# Walking a minibinder across the face of a cofactor-biosynthesis protein

The target is a dinitrogenase iron-molybdenum cofactor biosynthesis protein from Eubacteriales; the sequence shown may be one domain of it.

Target sequence: MKIAIPSEGKELGSPVCRFFGRTSFFIIADTDTLEFQVLDNDASAAQGGAGVKAAQTVADSGVQAVVTFHCGENAAEVLEGADIKLYKAVAGTIAELIEKYKNGVLQELTEIHPGYHDHG

Starting minibinder: SEDLEKLRRTARELEALERELARALREGRPASEETLARANDAFDRYRKLKRKKAELAGDEEFQKMLKYARKLVVEVLILEYKIEEQEAARRRQ

Modelled complex:
Amino acid sequence: MKIAIPSEGKELGSPVCRFFGRTSFFIIADTDTLEFQVLDNDASAAQGGAGVKAAQTVADSGVQAVVTFHCGENAAEVLEGADIKLYKAVAGTIAELIEKYKNGVLQELTEIHPGYHDHG
Amino acid sequence: SEDLEKLRRTARELEALERELARALREGRPASEETLARANDAFDRYRKLKRKKAELAGDEEFQKMLKYARKLVVEVLILEYKIEEQEAARRRQ
Repeated sequence: MKIAIPSEGKELGSPVCRFFGRTSFFIIADTDTLEFQVLDNDASAAQGGAGVKAAQTVADSGVQAVVTFHCGENAAEVLEGADIKLYKAVAGTIAELIEKYKNGVLQELTEIHPGYHDHG
Repeated sequence: SEDLEKLRRTARELEALERELARALREGRPASEETLARANDAFDRYRKLKRKKAELAGDEEFQKMLKYARKLVVEVLILEYKIEEQEAARRRQ
């Protein structure tokens, strides 16, 4: 199973980034093998629509879930349209969040349900 | 049902918006304020109907149309961001 996590750096020891659409990188990790790839996020420089662009890039990578602190309403539509589940991140490294995901301890991301408008 | 009919009408508007925005992108034009307002209105109608997803879980036609309408919403959103990137590039010159 593959998951995406916005990351401040290019390694599993990197901190989770607090921003979905404007993160510099996504770590795309296989939770069974712990193999991963780094996606540079071109949306980080966008003036508008960064969340939608980032979500499209993540969806194209073939992940089944995203672990993030925040996700805008429009980005969530893109991810939900690709049958990608959203989980709430906690502070830590990418490696720590992968383990928490595997252990089923992360809560569903709920902050996108009440019609919030997000620019990125 | 009434909700299914509202959803079908919303999908038809989204289809029209997709065509209009795709044309604007091809021609290097910005989206008009009128087109963007129509898109926001269609998104609002879609979201109201989406909130009924659990209530109408047994209505297979509604669920299929909801998935289709979501695909159209995503297409319109993608076209909007591409047009914005095009406009941003022009402003940097």

Everything below is computed: the structures are models, and each verdict comes from a structure prediction model's score for the interface, not from an assay.

## Step 1: I78E/Y81N/A88L

The first template was the starting design, and three swaps on binder helix 3 went in together. Taken as a set, the I78E/Y81N/A88L variant is predicted to bind the target far less tightly than the template. In the template, I78 lightly touched the target's V52 and Q56, Y81 lay against V52 and K53, and A88 had no steady contact. The variant gave no reliable placement, so its new contacts cannot be read. One plausible reason is that a charged E78 and a small, polar N81 suit the greasy side of V52 poorly. The template stayed as it was.

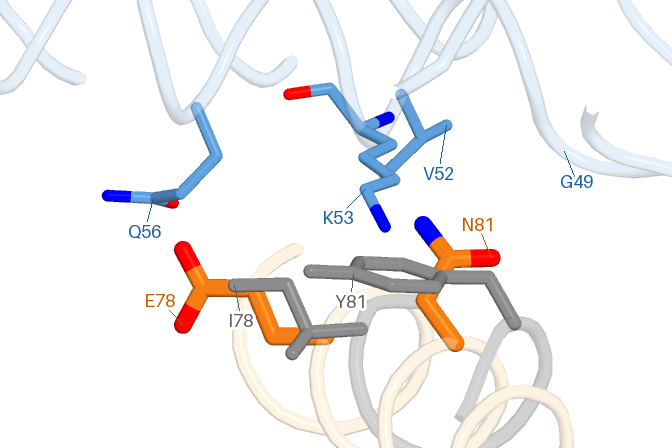
Binder swaps Y81N and I78E near target residues G49, V52, K53 and Q56, with old side chains gray, new ones orange and the target blue. These views use one predicted model apiece and draw its polar contacts as dashes; the text goes by what most predictions agree on, which may be fewer bonds.

## Step 2: N40E/E75M/Y81F

This step combined N40E on helix 2 with E75M and Y81F on helix 3. Once these swaps are made, binding to the target is expected to decrease relative to the template. Neither N40 nor E75 touched the target before or after. At position 81, the phenylalanine kept its contact with the target's K53 but lost the one with V52, which may account for part of the drop. A new salt bridge from the binder's R70 to the target's E77 did not make up for it. The template was unchanged.

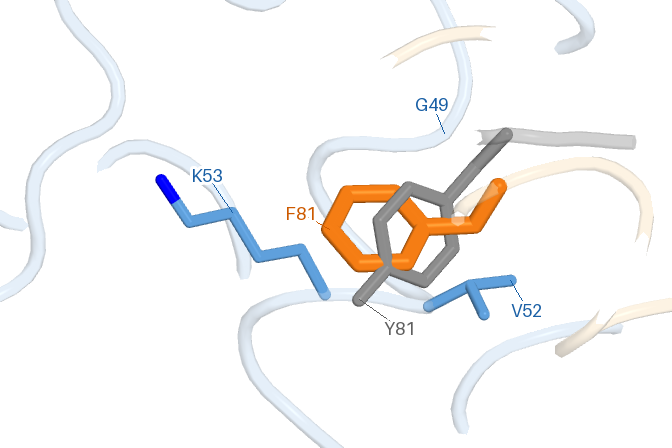
Binder swap Y81F beside target residues G49, V52 and K53.

## Step 3: Y46N/R70H/A88Q

Y46N on helix 2 was joined by R70H and A88Q on helix 3. With the template as the baseline, the trio is predicted to lower affinity for the target. Y46 had rested on the target's E77 and hydrogen-bonded to it; N46, shorter and without a ring, reached nothing. H70 gained a good deal, with hydrogen bonds to E77 and to the backbone of E77 and G81, plus contact with E80. Position 88 stayed idle. The binder's L77 also lost its contact with V52. The losses may have outweighed the gains, but the set does not show which swap mattered. The template carried on unaltered.

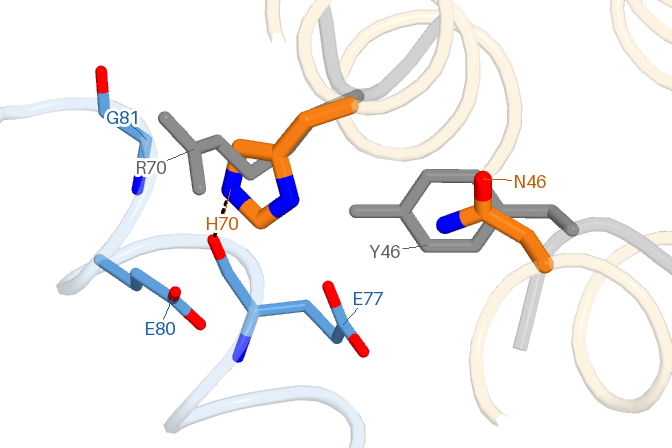
Binder swaps R70H and Y46N around target residues E77, E80 and G81.

## Step 4: V74A/E80I/K82R

All three of these swaps lie on helix 3. Versus the template, the V74A/E80I/K82R variant is probably the stronger binder. V74 had touched the target's E77 and V78; the smaller A74 kept only V78. I80 had no steady contact, as before, and R82 came just within reach of Q56. The whole pose shifted. The binder's R47 added a salt bridge to E77, and R70 now hydrogen-bonded to the backbone of E80, while Y46 lost its hydrogen bond to E77, L77 its contact with V52 and E85 its salt bridge to K53. The smaller alanine may have let the helices settle differently, though the trio cannot be untangled. All three swaps were carried forward into a new template.

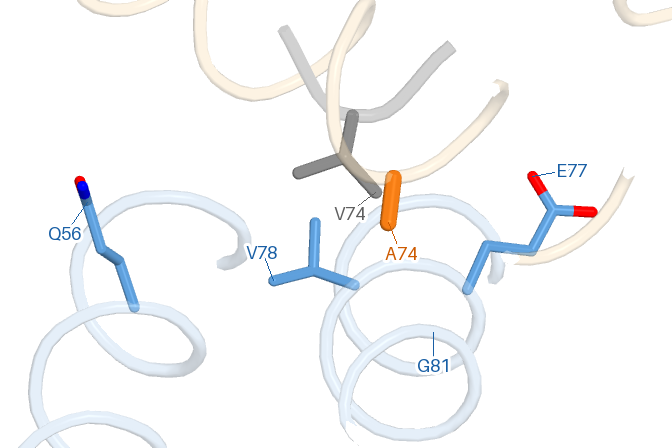
Binder swap V74A near target residues Q56, E77, V78 and G81.

## Step 5: R47M

This was a single swap on helix 2. Shown here is the binder carrying R47M, which is predicted to underperform the template by a wide margin. R47 had formed salt bridges with the target's E73 and E77 and a hydrogen bond to N74. M47 still lay against both glutamates but could offer neither kind of bond. Because nothing else changed, the loss belongs to this swap, and the missing positive charge is the likely reason. A hydrogen bond regained by Y46 to E77 was no remedy. R47 stayed in the template.

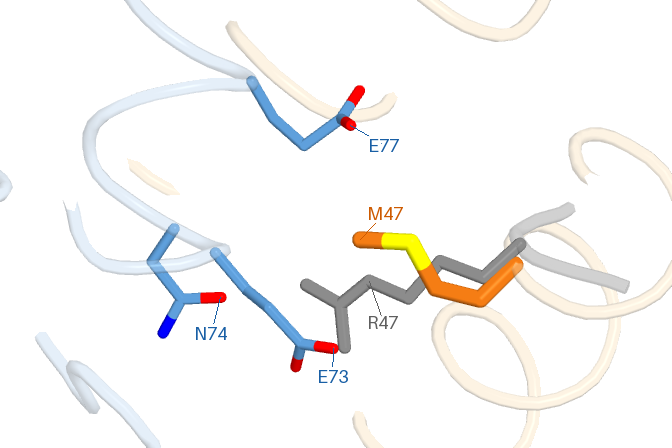
Binder swap R47M facing target residues E73, N74 and E77.

## Step 6: L77H

Another single swap, this time on helix 3. Taken alone, the L77H variant may well bind the target more tightly than the template, by prediction. L77 had touched the target's N74 and V78. H77 kept both, reached V52 as well and added a hydrogen bond to E77, although the binder's K50 gave up its salt bridge to that same glutamate. Histidine probably suits this spot because it has both a ring to lie against the valines and a polar group for E77. H77 joined the template.

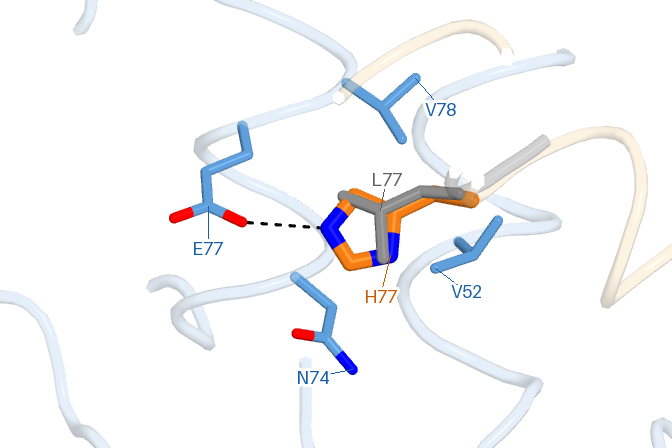
Binder swap L77H among target residues V52, N74, E77 and V78.

## Step 7: L49Q/A74V/H77L

Here two positions went back to their starting residues, A74V and H77L, alongside L49Q on helix 2. Once the three are combined, binding is expected to decrease strongly relative to the template. Position 49 touched nothing either way. V74 regained E77, but L77 lost V78 and the hydrogen bond to E77. The pose shifted again, costing R47 its salt bridge to E77 and R70 its salt bridge to D83, while K50 and Y46 recovered polar links to E77. Losing histidine's hydrogen bond may have contributed, but no single swap can be blamed. The template held.

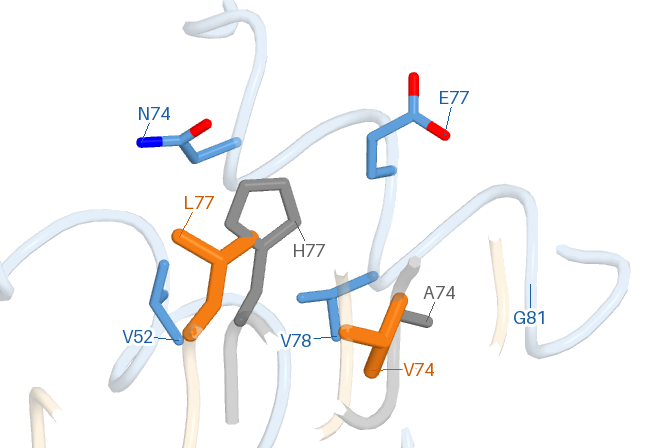
Binder swaps H77L and A74V near target residues V52, N74, E77, V78 and G81.

## Step 8: R47E

R47 was now replaced by its opposite in charge. With the template as the baseline, R47E is predicted to lower affinity for the target greatly. R47 had bridged to E73 and E77 and hydrogen-bonded to N74; the model could not place the variant with any certainty, so nothing can be said of E47's contacts. Like charges facing each other are the probable reason, since a third acid would sit beside two. R47 was kept.

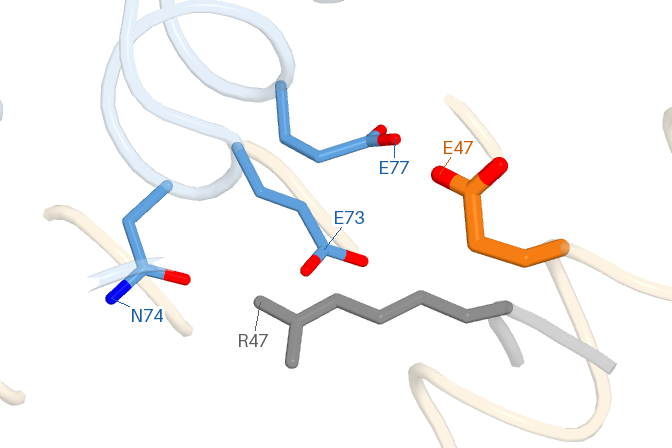
Binder swap R47E facing target residues E73, N74 and E77.

## Step 9: R47N/I78M/R82G

R47N came with I78M and R82G on helix 3. Versus the template, this variant is probably a much weaker binder. R47 made the bonds just described, I78 lay against the target's V78, and R82 only brushed Q56. No trustworthy placement came back. Asparagine is polar but uncharged, so it cannot replace the salt bridges, and that may be the main cost, though the other two swaps could share in it. The template did not change.

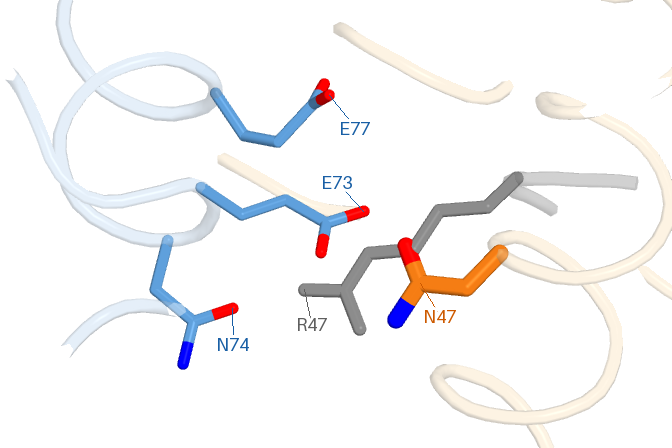
Binder swap R47N facing target residues E73, N74 and E77.

## Step 10: I78R/R82K/E84M

Three neighboring helix 3 positions changed here. Shown here is the binder carrying I78R/R82K/E84M, which is predicted to underperform the template. I78 had rested on the target's V78; R78 turned to Q56 instead. K82 lost the faint touch on Q56, and position 84 grazed Q47 before and after. Trading a greasy side chain for a charged one next to a valine is a likely cause, but the swaps were not tested apart. I78 remained in the template.

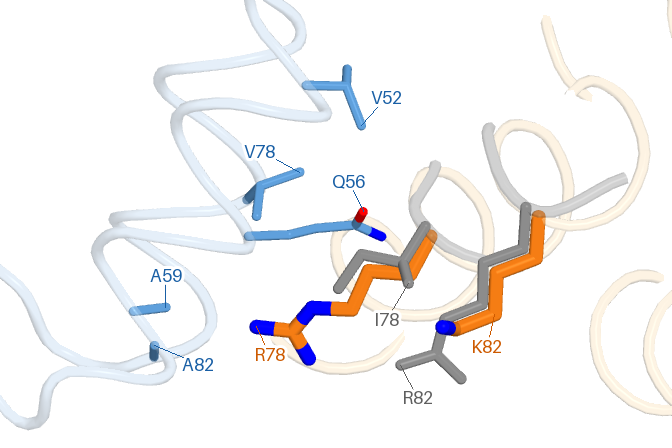
Binder swaps I78R and R82K near target residues V52, Q56, A59, V78 and A82.

## Step 11: R47L/Y81F/E85D

R47L on helix 2 was paired with Y81F and E85D on helix 3. Taken together, they may well make the binder grip the target far less tightly than the template, by prediction. R47 held E73, E77 and N74, Y81 lay on V52 and K53, and E85 had no steady contact at this stage. The variant could not be placed reliably. Leucine, like methionine in step 5, carries no charge to answer the glutamates, which may explain much of the fall. The template stood.

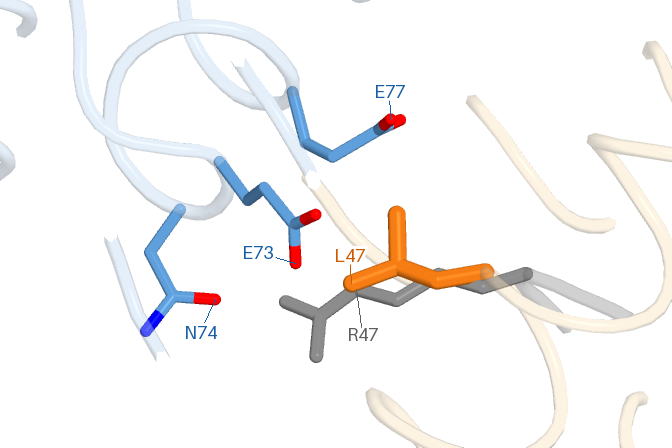
Binder swap R47L facing target residues E73, N74 and E77.

## Step 12: A74V/I80E/Y81E

All three swaps sit on helix 3, and I80E restores the starting residue. Once they are made, binding to the target is expected to decrease sharply relative to the template. A74 had touched the target's V78 and Y81 had lain on V52 and K53, while I80 had no steady contact. No dependable pose emerged. A charged E81 probably fits poorly against V52, even with K53 nearby, but the other swaps may also have hurt. None was kept.

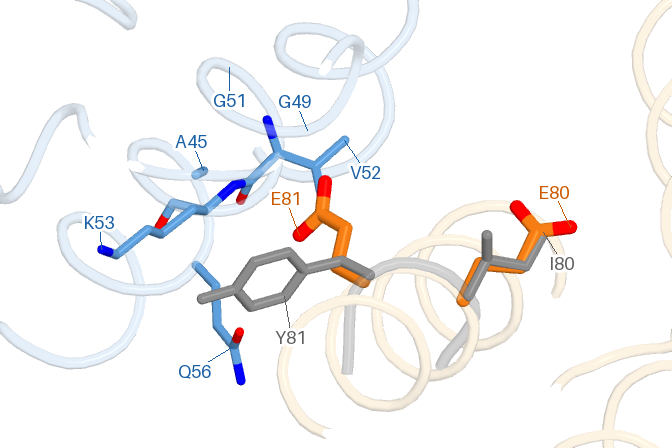
Binder swaps Y81E and I80E, laid onto the earlier design's pose, near target residues A45, G49, G51, V52, K53 and Q56.

## Step 13: A37R/R70V/Y81M

A37R on helix 2 was combined with R70V and Y81M on helix 3. With the template as the baseline, this trio is predicted to raise affinity for the target. R37 touched nothing, as A37 had. R70 gave up a salt bridge to D83 and a hydrogen bond to the backbone of E80, yet V70 still lay against E80 and G81. M81 kept both V52 and K53. Elsewhere, the binder's K71 met G81 and E85 regained its salt bridge to K53. Those gains may have offset the lost bonds, but the contacts do not settle which swap helped. All three entered the new template.

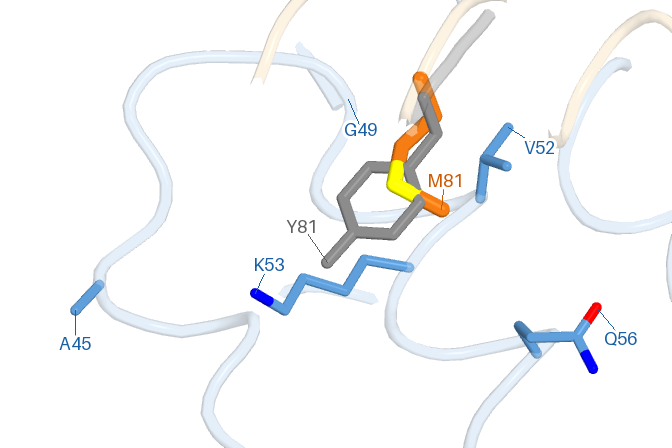
Binder swap Y81M near target residues A45, G49, V52, K53 and Q56.

## Step 14: R47L/K50I/I78N

Two helix 2 swaps, R47L and K50I, were joined by I78N on helix 3. Versus the template, the variant is probably a far weaker binder. R47 had bridged E73 and E77, K50 had bridged E80, and I78 had rested on V78. The model gave no firm placement. Removing two positive charges from an acidic patch is a reasonable explanation, with N78 a possible further cost. The template was retained.

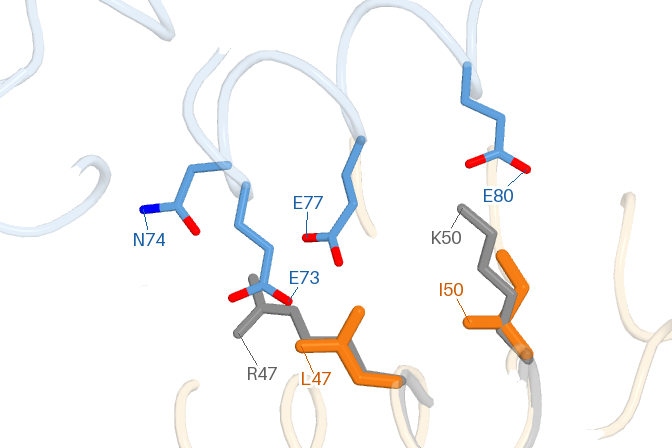
Binder swaps R47L and K50I, laid onto the earlier design's pose, near target residues E73, N74, E77 and E80.

## Step 15: R47M/K50R/H77K

Here R47M and K50R on helix 2 met H77K on helix 3. Shown here is the binder carrying all three, which is predicted to fall far short of the template. M47 kept only its contact with E73. R50 stayed near E80 but lost the salt bridge. K77 bridged to E77 and hydrogen-bonded to N74, but left V52 and V78. One new salt bridge probably could not replace those lost, though the blame cannot be divided. The template was kept.

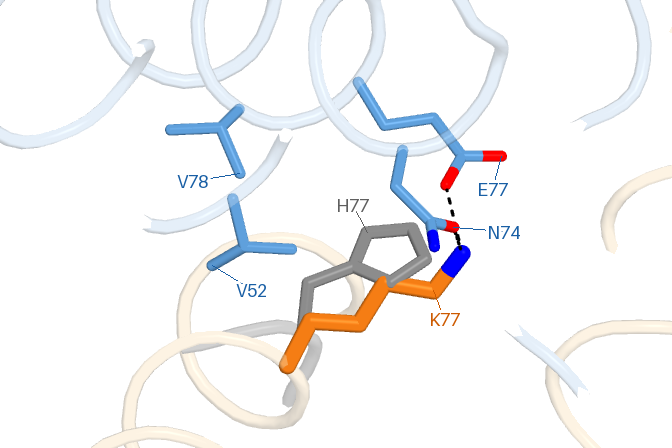
Binder swap H77K near target residues V52, N74, E77 and V78.

## Step 16: H77D

This single swap tested the helix 3 histidine again. Taken alone, the H77D variant may well bind the target far less tightly than the template, by prediction. H77 had touched V52, N74 and V78 and hydrogen-bonded to E77. The variant had no reliable pose, but an aspartate here would bring negative charge close to E77, a likely source of repulsion. H77 stayed.

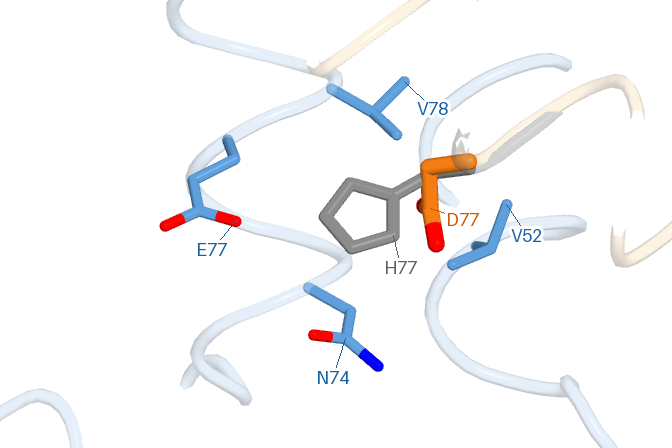
Binder swap H77D, laid onto the earlier design's pose, near target residues V52, N74, E77 and V78.

## Step 17: E34D

E34D is a small change on helix 2. Once it is made, binding is expected to stay about level with the template. Neither E34 nor D34 had steady contact with the target, and the two share the same charge, so little difference would be expected. The swap was not carried forward.

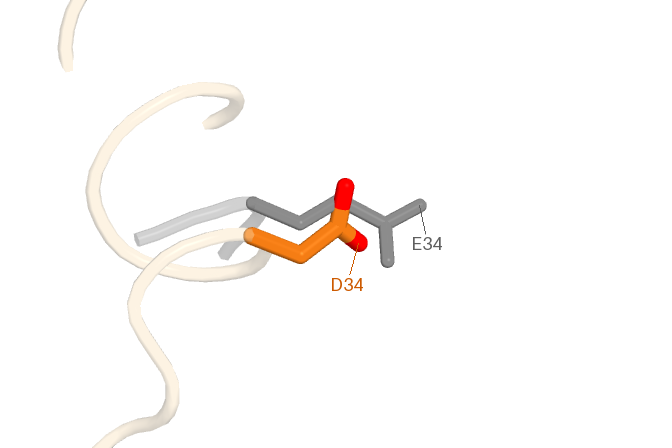
Binder swap E34D on helix 2, with no target residue close enough to be drawn.

## Step 18: K71Q/A74Q/E85S

The last three swaps all fell on helix 3. With the template as the baseline, they are predicted to lower affinity for the target. K71 had bridged to D83 and hydrogen-bonded to the backbone of G81; Q71 held neither. Q74 did gain a hydrogen bond to the backbone of V78, but S85 only grazed K53, where E85 had formed a salt bridge. Losing two charged pairs may explain the drop, though the set cannot apportion it. The template from step 13 remained.

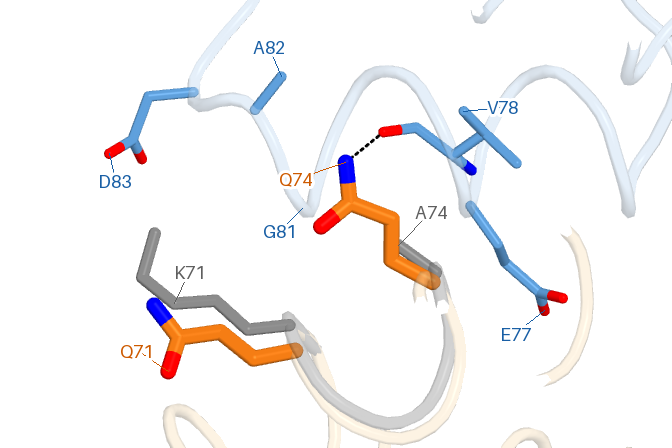
Binder swaps A74Q and K71Q near target residues E77, V78, G81, A82 and D83.

## The final design

The best design overall is the one from step 13, predicted to be far better than the start. It carries A37R, R70V, V74A, L77H, E80I, Y81M and K82R.

Final design: SEDLEKLRRTARELEALERELARALREGRPASEETLRRANDAFDRYRKLKRKKAELAGDEEFQKMLKYAVKLVAEVHILIMRIEEQEAARRRQ

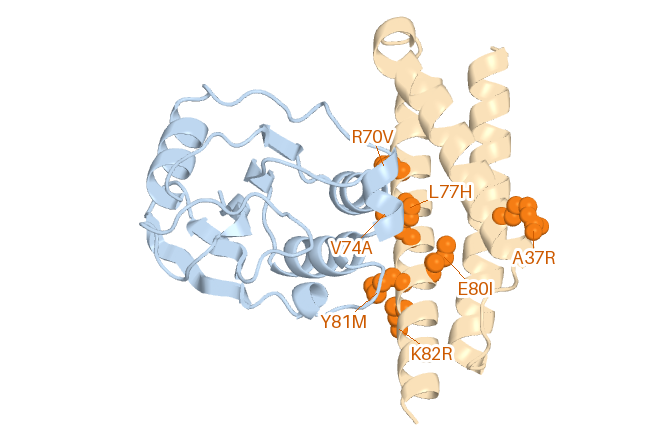
The whole final complex, with the target pale blue, the binder pale orange and the side chains that differ from the start as orange spheres.

## What this target wants from a binder

The predictions favor a binder that answers a row of acids, E73, E77, E80 and D83, with positive charge. R47 is the clearest case: methionine or glutamate alone was predicted to be far worse, and every set that replaced R47 fell just as hard. Lysine was never tried there. K50 and K71 appear to help in the same way, facing E80 and D83, but they were changed only in company.

Position 77 favors histidine, which meets the valines V52 and V78 and hydrogen-bonds to E77. It beat leucine in a single swap, and aspartate alone was far worse. Nearby, the predictions lean toward a small alanine at 74 and a greasy isoleucine at 78, though neither was tested alone. Position 81 seems to want a side chain that covers both V52 and K53, as tyrosine and methionine did. E85 can pair with K53, again a tentative lesson.

What to avoid, on these predictions, is negative charge facing E73 and E77, and uncharged replacements for R47. Swaps away from the interface, such as E34D, offer little to gain.